Our target is uL22, a protein of the large subunit of the bacterial ribosome. The site we are looking at spans a helical surface and the loop beside it, and the binder is an antibody Fv.

The target sequence: MHAEARLRFYKGSAQKVRLVADTVRGHGIPRALSVLKLTHRRCAHDLEKLVRSAVANLEQKSPGIDAGKLVLKSIWVDQGPSLKRFRAASMGRVFPRLHKYCHVTVQVAEREE

The starting antibody: VH: QVQLVESGGGVVQPGRSLRLSCAASGFFFSFYYMHWVRQTTGKGLEWVAIIDYDGNRKYYADSVKGRLTISRDNSKNTLYLQMNSLRVEDTALYYCARSLFGYPGYGRSIMIWGQGTMVTVSS VL: DIQMTQSPSTLSASVGDRVTITCRASQSISDYLAWYQQKPGKAPNLLIYKASSLLSGVPSRFSGSGSGTEFTLTISSLQPDDFATYYCQQYYDGYTFGQGTRVEIK

Computed backbone of the complex, before any changes:
Amino acid sequence: MHAEARLRFYKGSAQKVRLVADTVRGHGIPRALSVLKLTHRRCAHDLEKLVRSAVANLEQKSPGIDAGKLVLKSIWVDQGPSLKRFRAASMGRVFPRLHKYCHVTVQVAEREE
Amino acid sequence: QVQLVESGGGVVQPGRSLRLSCAASGFFFSFYYMHWVRQTTGKGLEWVAIIDYDGNRKYYADSVKGRLTISRDNSKNTLYLQMNSLRVEDTALYYCARSLFGYPGYGRSIMIWGQGTMVTVSS
Amino acid sequence: DIQMTQSPSTLSASVGDRVTITCRASQSISDYLAWYQQKPGKAPNLLIYKASSLLSGVPSRFSGSGSGTEFTLTISSLQPDDFATYYCQQYYDGYTFGQGTRVEIK
């Protein structure tokens, strides 16, 4: 039994988000959430919400599941679009900035032990 | 197996206080929202309160605001309902329940219930 | 709050009868509706979630249908074990319950 959740067009670079995703991939859900809660990066909160959404999706398929027996089977980050934005810079110059987006997918499944 | 066992009910006079407990076992308690729901013979089921998984956010039915307090101790896998200034209309069978999520705009989930503890408020 | 109106309040039926209970929501709840069965002295037991999905172990004579504001629970051939009170519950925005339908022996 498995389920997934997806966060599309997340405003953040795929590389930065992958760093956090790598710290929780394959862990039991309780441990994964503990790691995310203690991670001092903005995306960690958004990944926590995504993991909880995947668990909610599994519950809709099979009511009464125990989240403590689930694992974060997969988490991956696809690169999304990059949009050039312009901001006023100090000293009157205009520098282009890239606003990067990515897509994050999480799959949760029952532990196979 | 998921188990929710309520206790602490009894007969009390109006204006008095009572503390209900709900012992949880067989699941990862601190992941779940917890609820109190009550039932009367004549009026059926009425949702009372919800507390989020870490205890930080609490919401109550208007009929009980200011008199009933929901709390949890995740280290003991226990949910509580502190009932103050009890009224005759609070007489009911009180159930605890769990859900994965329980508030608007975020993952909708069903409730899994305990067996209930009876509270009778009479003079 | 989303109000749930359940009908009938009481229903008399015989073993083998087809029983239909309806539940109306005061606003659209999509398919976030559950049906519970409750026997005297017991807690409510979930029968159906997401309007039409049977919980594992629930007999196939139970079925649910509907979406939006109108929902039905159907028991295709009533059995002695099915005499109980049935509640609908929305879980779209908060949790509210119907008034219940007591199914009793005719």

Every structure and outcome here is computed, and none is measured. Numbering runs sequentially along each chain. Antibody residues are marked heavy or light, and all others belong to the target.

At the start, heavy F28 lies against P30 and G68, while heavy F31 nestles among I29, L33, R52, V55 and A67. Heavy Y32 and heavy R98 form hydrogen bonds to the backbone of the target loop, and both chains gather around P63. This is our first reference, and it is replaced whenever a design improves on it.

We begin with heavy S30G/I110L and light Y32D. Heavy S30 has no steady contact, heavy I110 rests on P63, and light Y32 grazes Q60. The result is a predicted loss. The model cannot place this antibody confidently, so we have no new contacts to read and cannot single out a mutation.

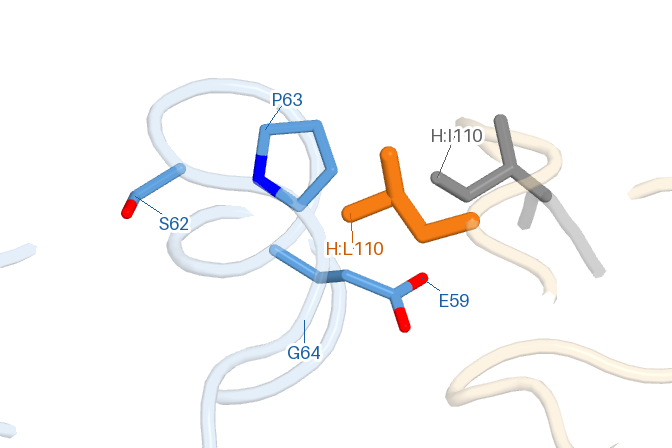
Heavy I110L is overlaid on the reference pose near E59, P63 and G64, with the old side chain gray, the new one orange and target residues blue. Dashes in these pictures mark polar contacts in a single prediction; the description keeps to bonds found in a majority of the models.

Next comes heavy F101L/S109P with light Y32F. Heavy F101 sits against A56, while heavy S109 and light Y32 just reach E59 and Q60, respectively. The prediction is essentially unchanged, and we keep the reference. In a shifted pose, heavy L101 touches V55, A56 and E59 and makes a backbone hydrogen bond to E59. Hydrogen bonds to R52 and G64 disappear elsewhere, so the changes may cancel.

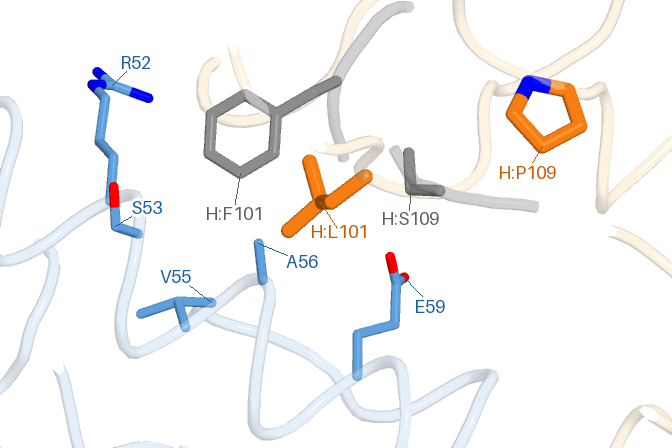
Heavy F101L/S109P is shown with R52, V55, A56 and E59.

Now take heavy S109A/I110L, in CDR-H3, where the serine brushes E59 and the isoleucine meets P63. By the model, this design is less likely to bind, and no reliable pose emerges. Both losses so far share heavy I110L, so perhaps isoleucine fits better while this position leans on P63, though neither design isolates it.

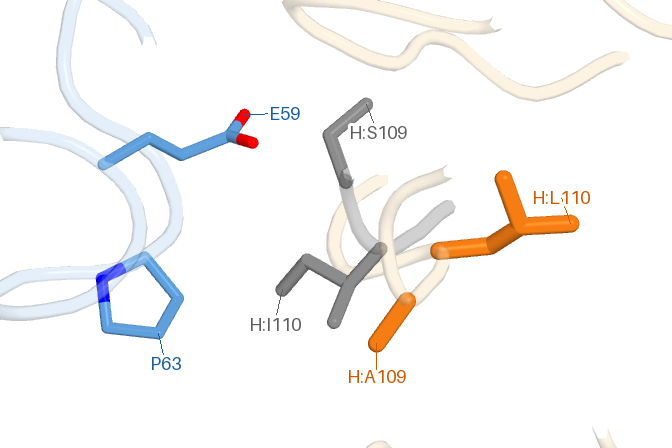
Heavy S109A/I110L is overlaid on the reference pose beside E59 and P63.

In heavy N56S/S109N with light Y91N, only heavy S109 starts out touching the target, faintly, at E59. We get a predicted loss, with an uncertain pose. Such sparse contacts do not explain it.

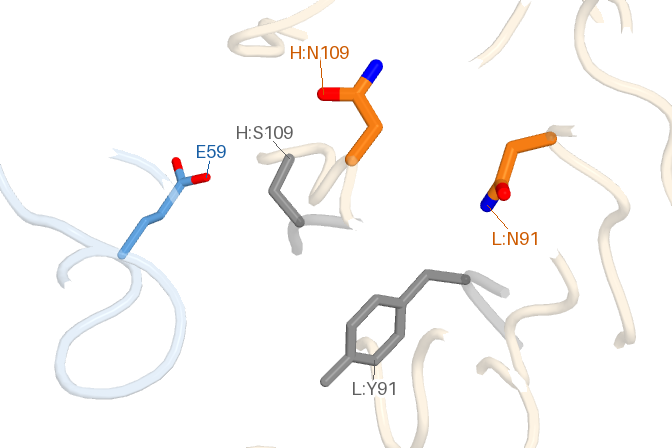
Heavy S109N and light Y91N appear with E59.

The next design combines heavy F27Y/D54F and light Y32V. Heavy F27 lies against D66, heavy D54 skims K37, and light Y32 skims Q60. The model finds it less likely to bind and cannot settle on a pose. Trading an aspartate near a lysine for a hydrophobic ring may cost something, but so may the other mutations.

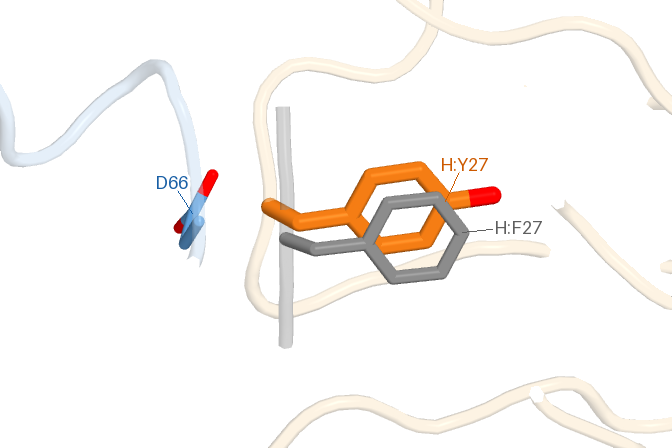
Heavy F27Y is shown beside D66.

With heavy Y53F/R108K and light Y49R, we change a tyrosine against R52, an arginine whose backbone bonds to Q60, and a framework tyrosine against P63. This is a predicted loss, and the start remains our reference. There is no dependable pose, but aromatic rings suit proline, and a charged arginine is plausibly a poorer partner for P63.

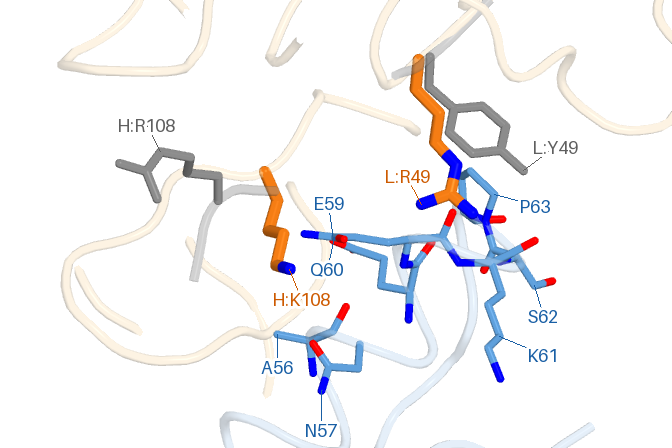
Light Y49R and heavy R108K are overlaid on the reference pose near E59, Q60 and P63.

Consider heavy F101I/Y103Q with light L55M. Heavy F101 contacts A56, heavy Y103 has no steady partner, and light L55 contacts P63. This design is more likely to bind, by the model, and becomes the reference. The pose shifts: heavy I101 meets A56 and E59, the backbones of heavy I101 and heavy G102 bond to E59, and heavy Q103 hydrogen-bonds to S53 and N57. Light M55 stays on P63, while CDR-H1 gives up some contacts. The earlier leucine at heavy 101 made similar contacts without a net gain, so the glutamine's polar reach to the helix may matter, although it is not tested alone.

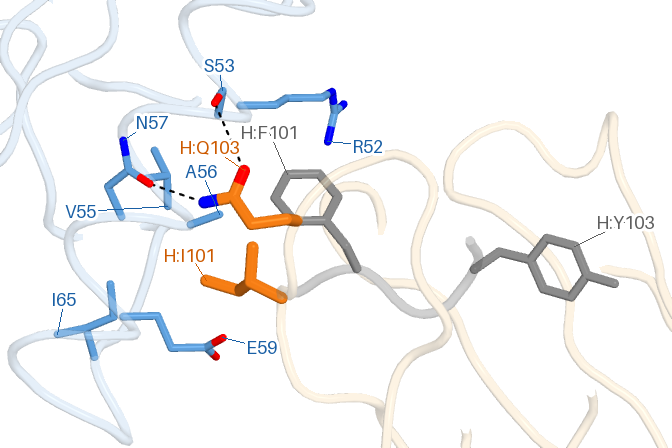
Heavy F101I/Y103Q is shown with S53, A56, N57 and E59.

From there we try heavy F31E and light S56Y. Heavy F31 sits among L33, R52, V55 and A67, with a backbone bond to R52, and light S56 grazes P63. The predicted loss is large, and the antibody has no convincing placement. The likeliest reason is that a mostly hydrophobic patch loses its ring and receives a charge that is costly to bury, though the light mutation may contribute.

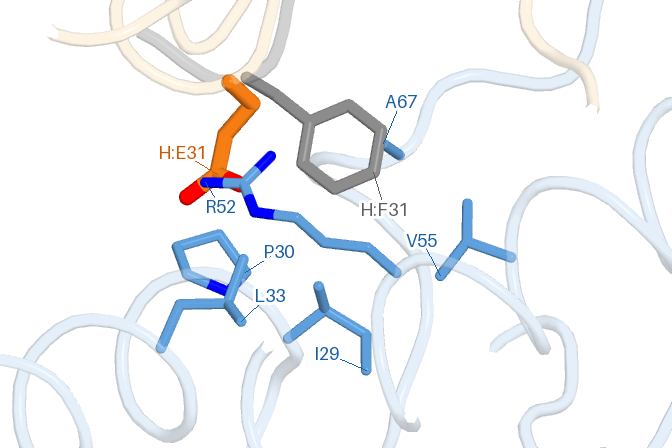
Heavy F31E is overlaid on the reference pose among L33, R52, V55 and A67.

Back in CDR-H3, heavy G105R/M111F changes a glycine with no steady contact and a methionine now lying on G64. It brings a predicted gain, and we carry both forward. Heavy F111 stays on G64, while heavy R105 finds no steady partner in this design. Heavy Y32 and light S56 gain hydrogen bonds to the backbones of I65 and P63, respectively, as heavy Q103 loses its bond to N57. Glycine leaves the target backbone exposed, and a flat ring against it may help seat the loop.

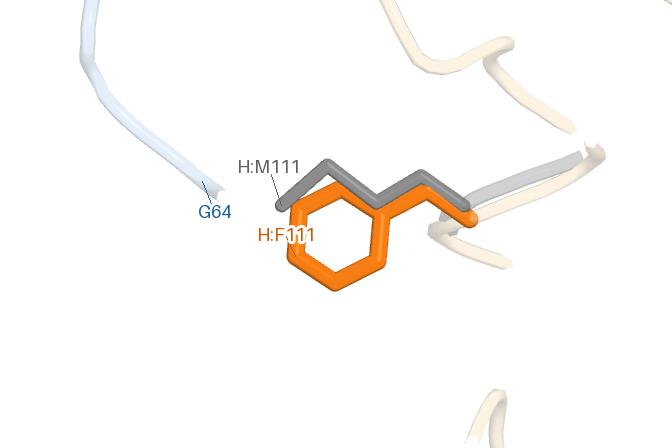
Heavy M111F is shown beside G64.

Then comes heavy L100R/F111N, where the leucine rests on E59 and the phenylalanine on G64. The model rates this less likely to bind. Heavy R100 makes a salt bridge with E59, but heavy N111 leaves G64, and heavy Y32 loses its bond to I65. The charge pair apparently does not make up for a looser hold on the loop.

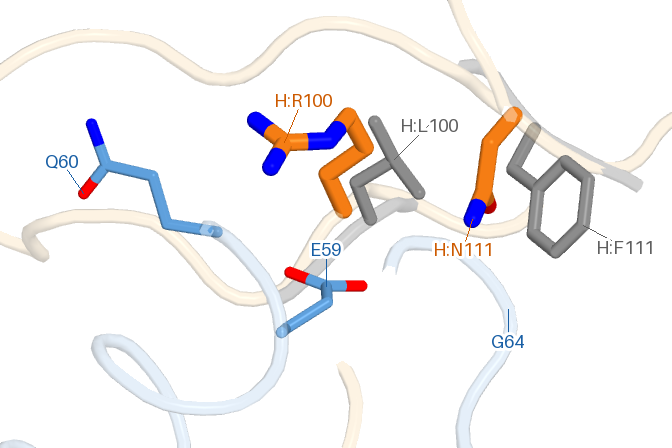
Heavy L100R/F111N appears with E59, Q60 and G64.

Heavy S30Q/Y53D alters two neighbours of R52, a serine that brushes it and a tyrosine that lies against it. Here we see a large predicted loss. Heavy D53 keeps contact with R52 and adds a salt bridge, while heavy Q30 only skims S34 and R52. Elsewhere, heavy F28 leaves A67, and light S56 loses its bond to P63. Perhaps a broad ring along the arginine is worth more than a charge pair that competes with water.

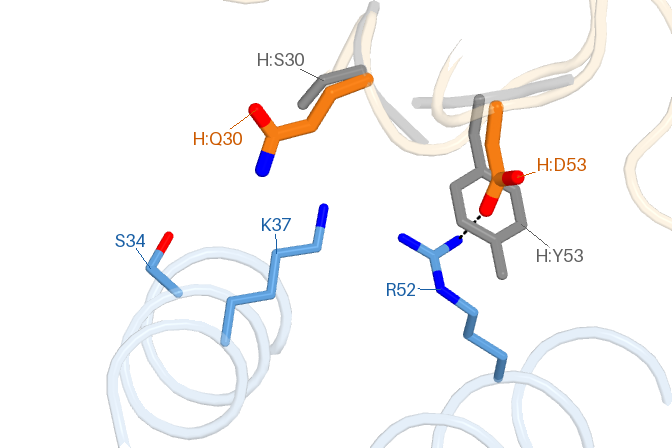
Heavy S30Q/Y53D is shown with S34, K37 and R52.

In heavy D54K/L100G, the aspartate has no steady contact in the reference, and the leucine lies on E59. By the model, the design is far less likely to bind, and its pose is unresolved. Glycine removes the side chain and may loosen CDR-H3, but we cannot separate that from the charge reversal in CDR-H2.

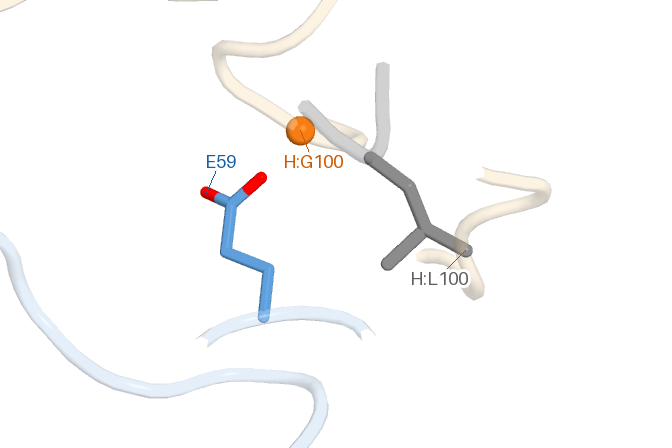
Heavy L100G is shown beside E59.

We turn to heavy G26L with light Y49F/Y91D. Heavy G26 just reaches D66, light Y49 lies on P63, and light Y91 has no steady contact. A predicted gain makes this the reference. Light F49 keeps a ring on P63, suggesting that the hydroxyl is dispensable. The other new residues make no steady contact, and heavy Y32 loses its bond to I65, so the contacts leave the gain unexplained.

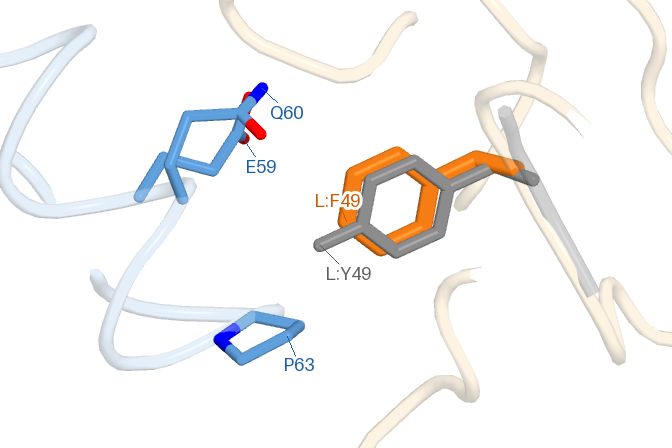
Light Y49F appears with E59, Q60 and P63.

Heavy R57N/S109A with light Y95F changes residues that have no steady hold on the target. The outcome is a predicted loss. Their replacements have none either, so any cause is presumably indirect.

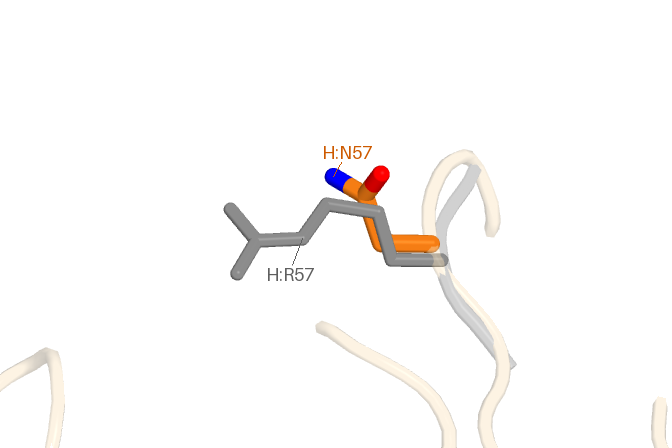
Heavy R57N is shown, with no target residue close enough to draw.

Heavy D52S/S99T/I110L also changes residues without steady contacts, since heavy I110 has by now left P63. The model finds this design more likely to bind, and we keep it. The new side chains make no steady contact themselves. However, heavy F28 regains a backbone bond to D66 and heavy Y32 bonds to E59 and the I65 backbone, while heavy F31 loses its bond to R52 and heavy L100 leaves E59. The mutations may act by reshaping the antibody's loops. Notice that heavy I110L, earlier part of two losses, now accompanies a gain in different surroundings.

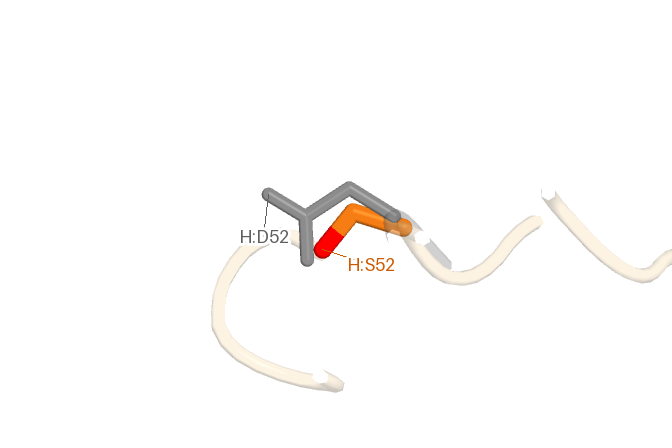
Heavy D52S is shown, with no target residue near enough to include.

That design is the best overall and, by the model, far more likely to bind than the start, with a confidently predicted interface. It carries heavy G26L/D52S/S99T/F101I/Y103Q/G105R/I110L/M111F and light Y49F/L55M/Y91D.

Its sequence: VH: QVQLVESGGGVVQPGRSLRLSCAASLFFFSFYYMHWVRQTTGKGLEWVAIISYDGNRKYYADSVKGRLTISRDNSKNTLYLQMNSLRVEDTALYYCARTLIGQPRYGRSLFIWGQGTMVTVSS VL: DIQMTQSPSTLSASVGDRVTITCRASQSISDYLAWYQQKPGKAPNLLIFKASSLMSGVPSRFSGSGSGTEFTLTISSLQPDDFATYYCQQDYDGYTFGQGTRVEIK

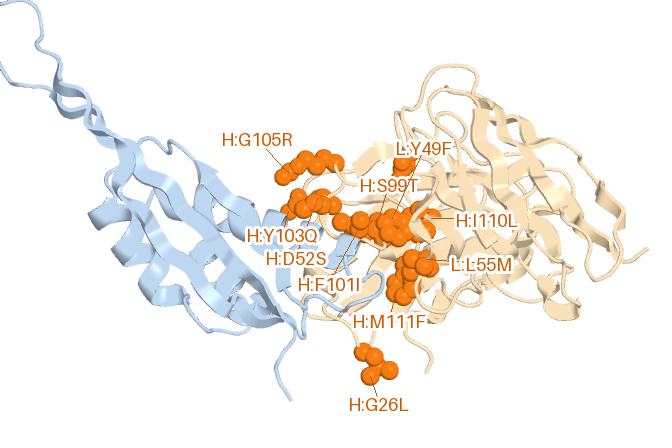
The final complex has the target in pale blue and the antibody in pale orange, with side chains that differ from the start as orange spheres.

So what does this target want? The predictions favor an aromatic CDR-H1, with heavy F28 over P30, A67 and G68, heavy F31 in the patch around L33 and V55, and heavy Y32 bonding to E59 and the loop backbone. Along the helix they favor heavy Y53 against R52, an aliphatic heavy I101 at A56, and a backbone bond from heavy G102 to E59. In the final model, heavy Q103 and heavy Y106 also cover A56, and heavy R105 bonds to S53. At the loop they favor largely nonpolar cover: heavy F111 on G64, and heavy L100, light F49 and light M55 around P63, whose backbone bonds to light S56.

The predictions argue against charged or small polar replacements for the rings at heavy 31, heavy 53, heavy 111 and light 49, and against arginine or glycine at heavy 100. Each warning is an inference from mutations made together. Still, both designs that trade a leucine or a ring for a modelled salt bridge end in predicted losses, which suggests preserving close packing before adding charge pairs.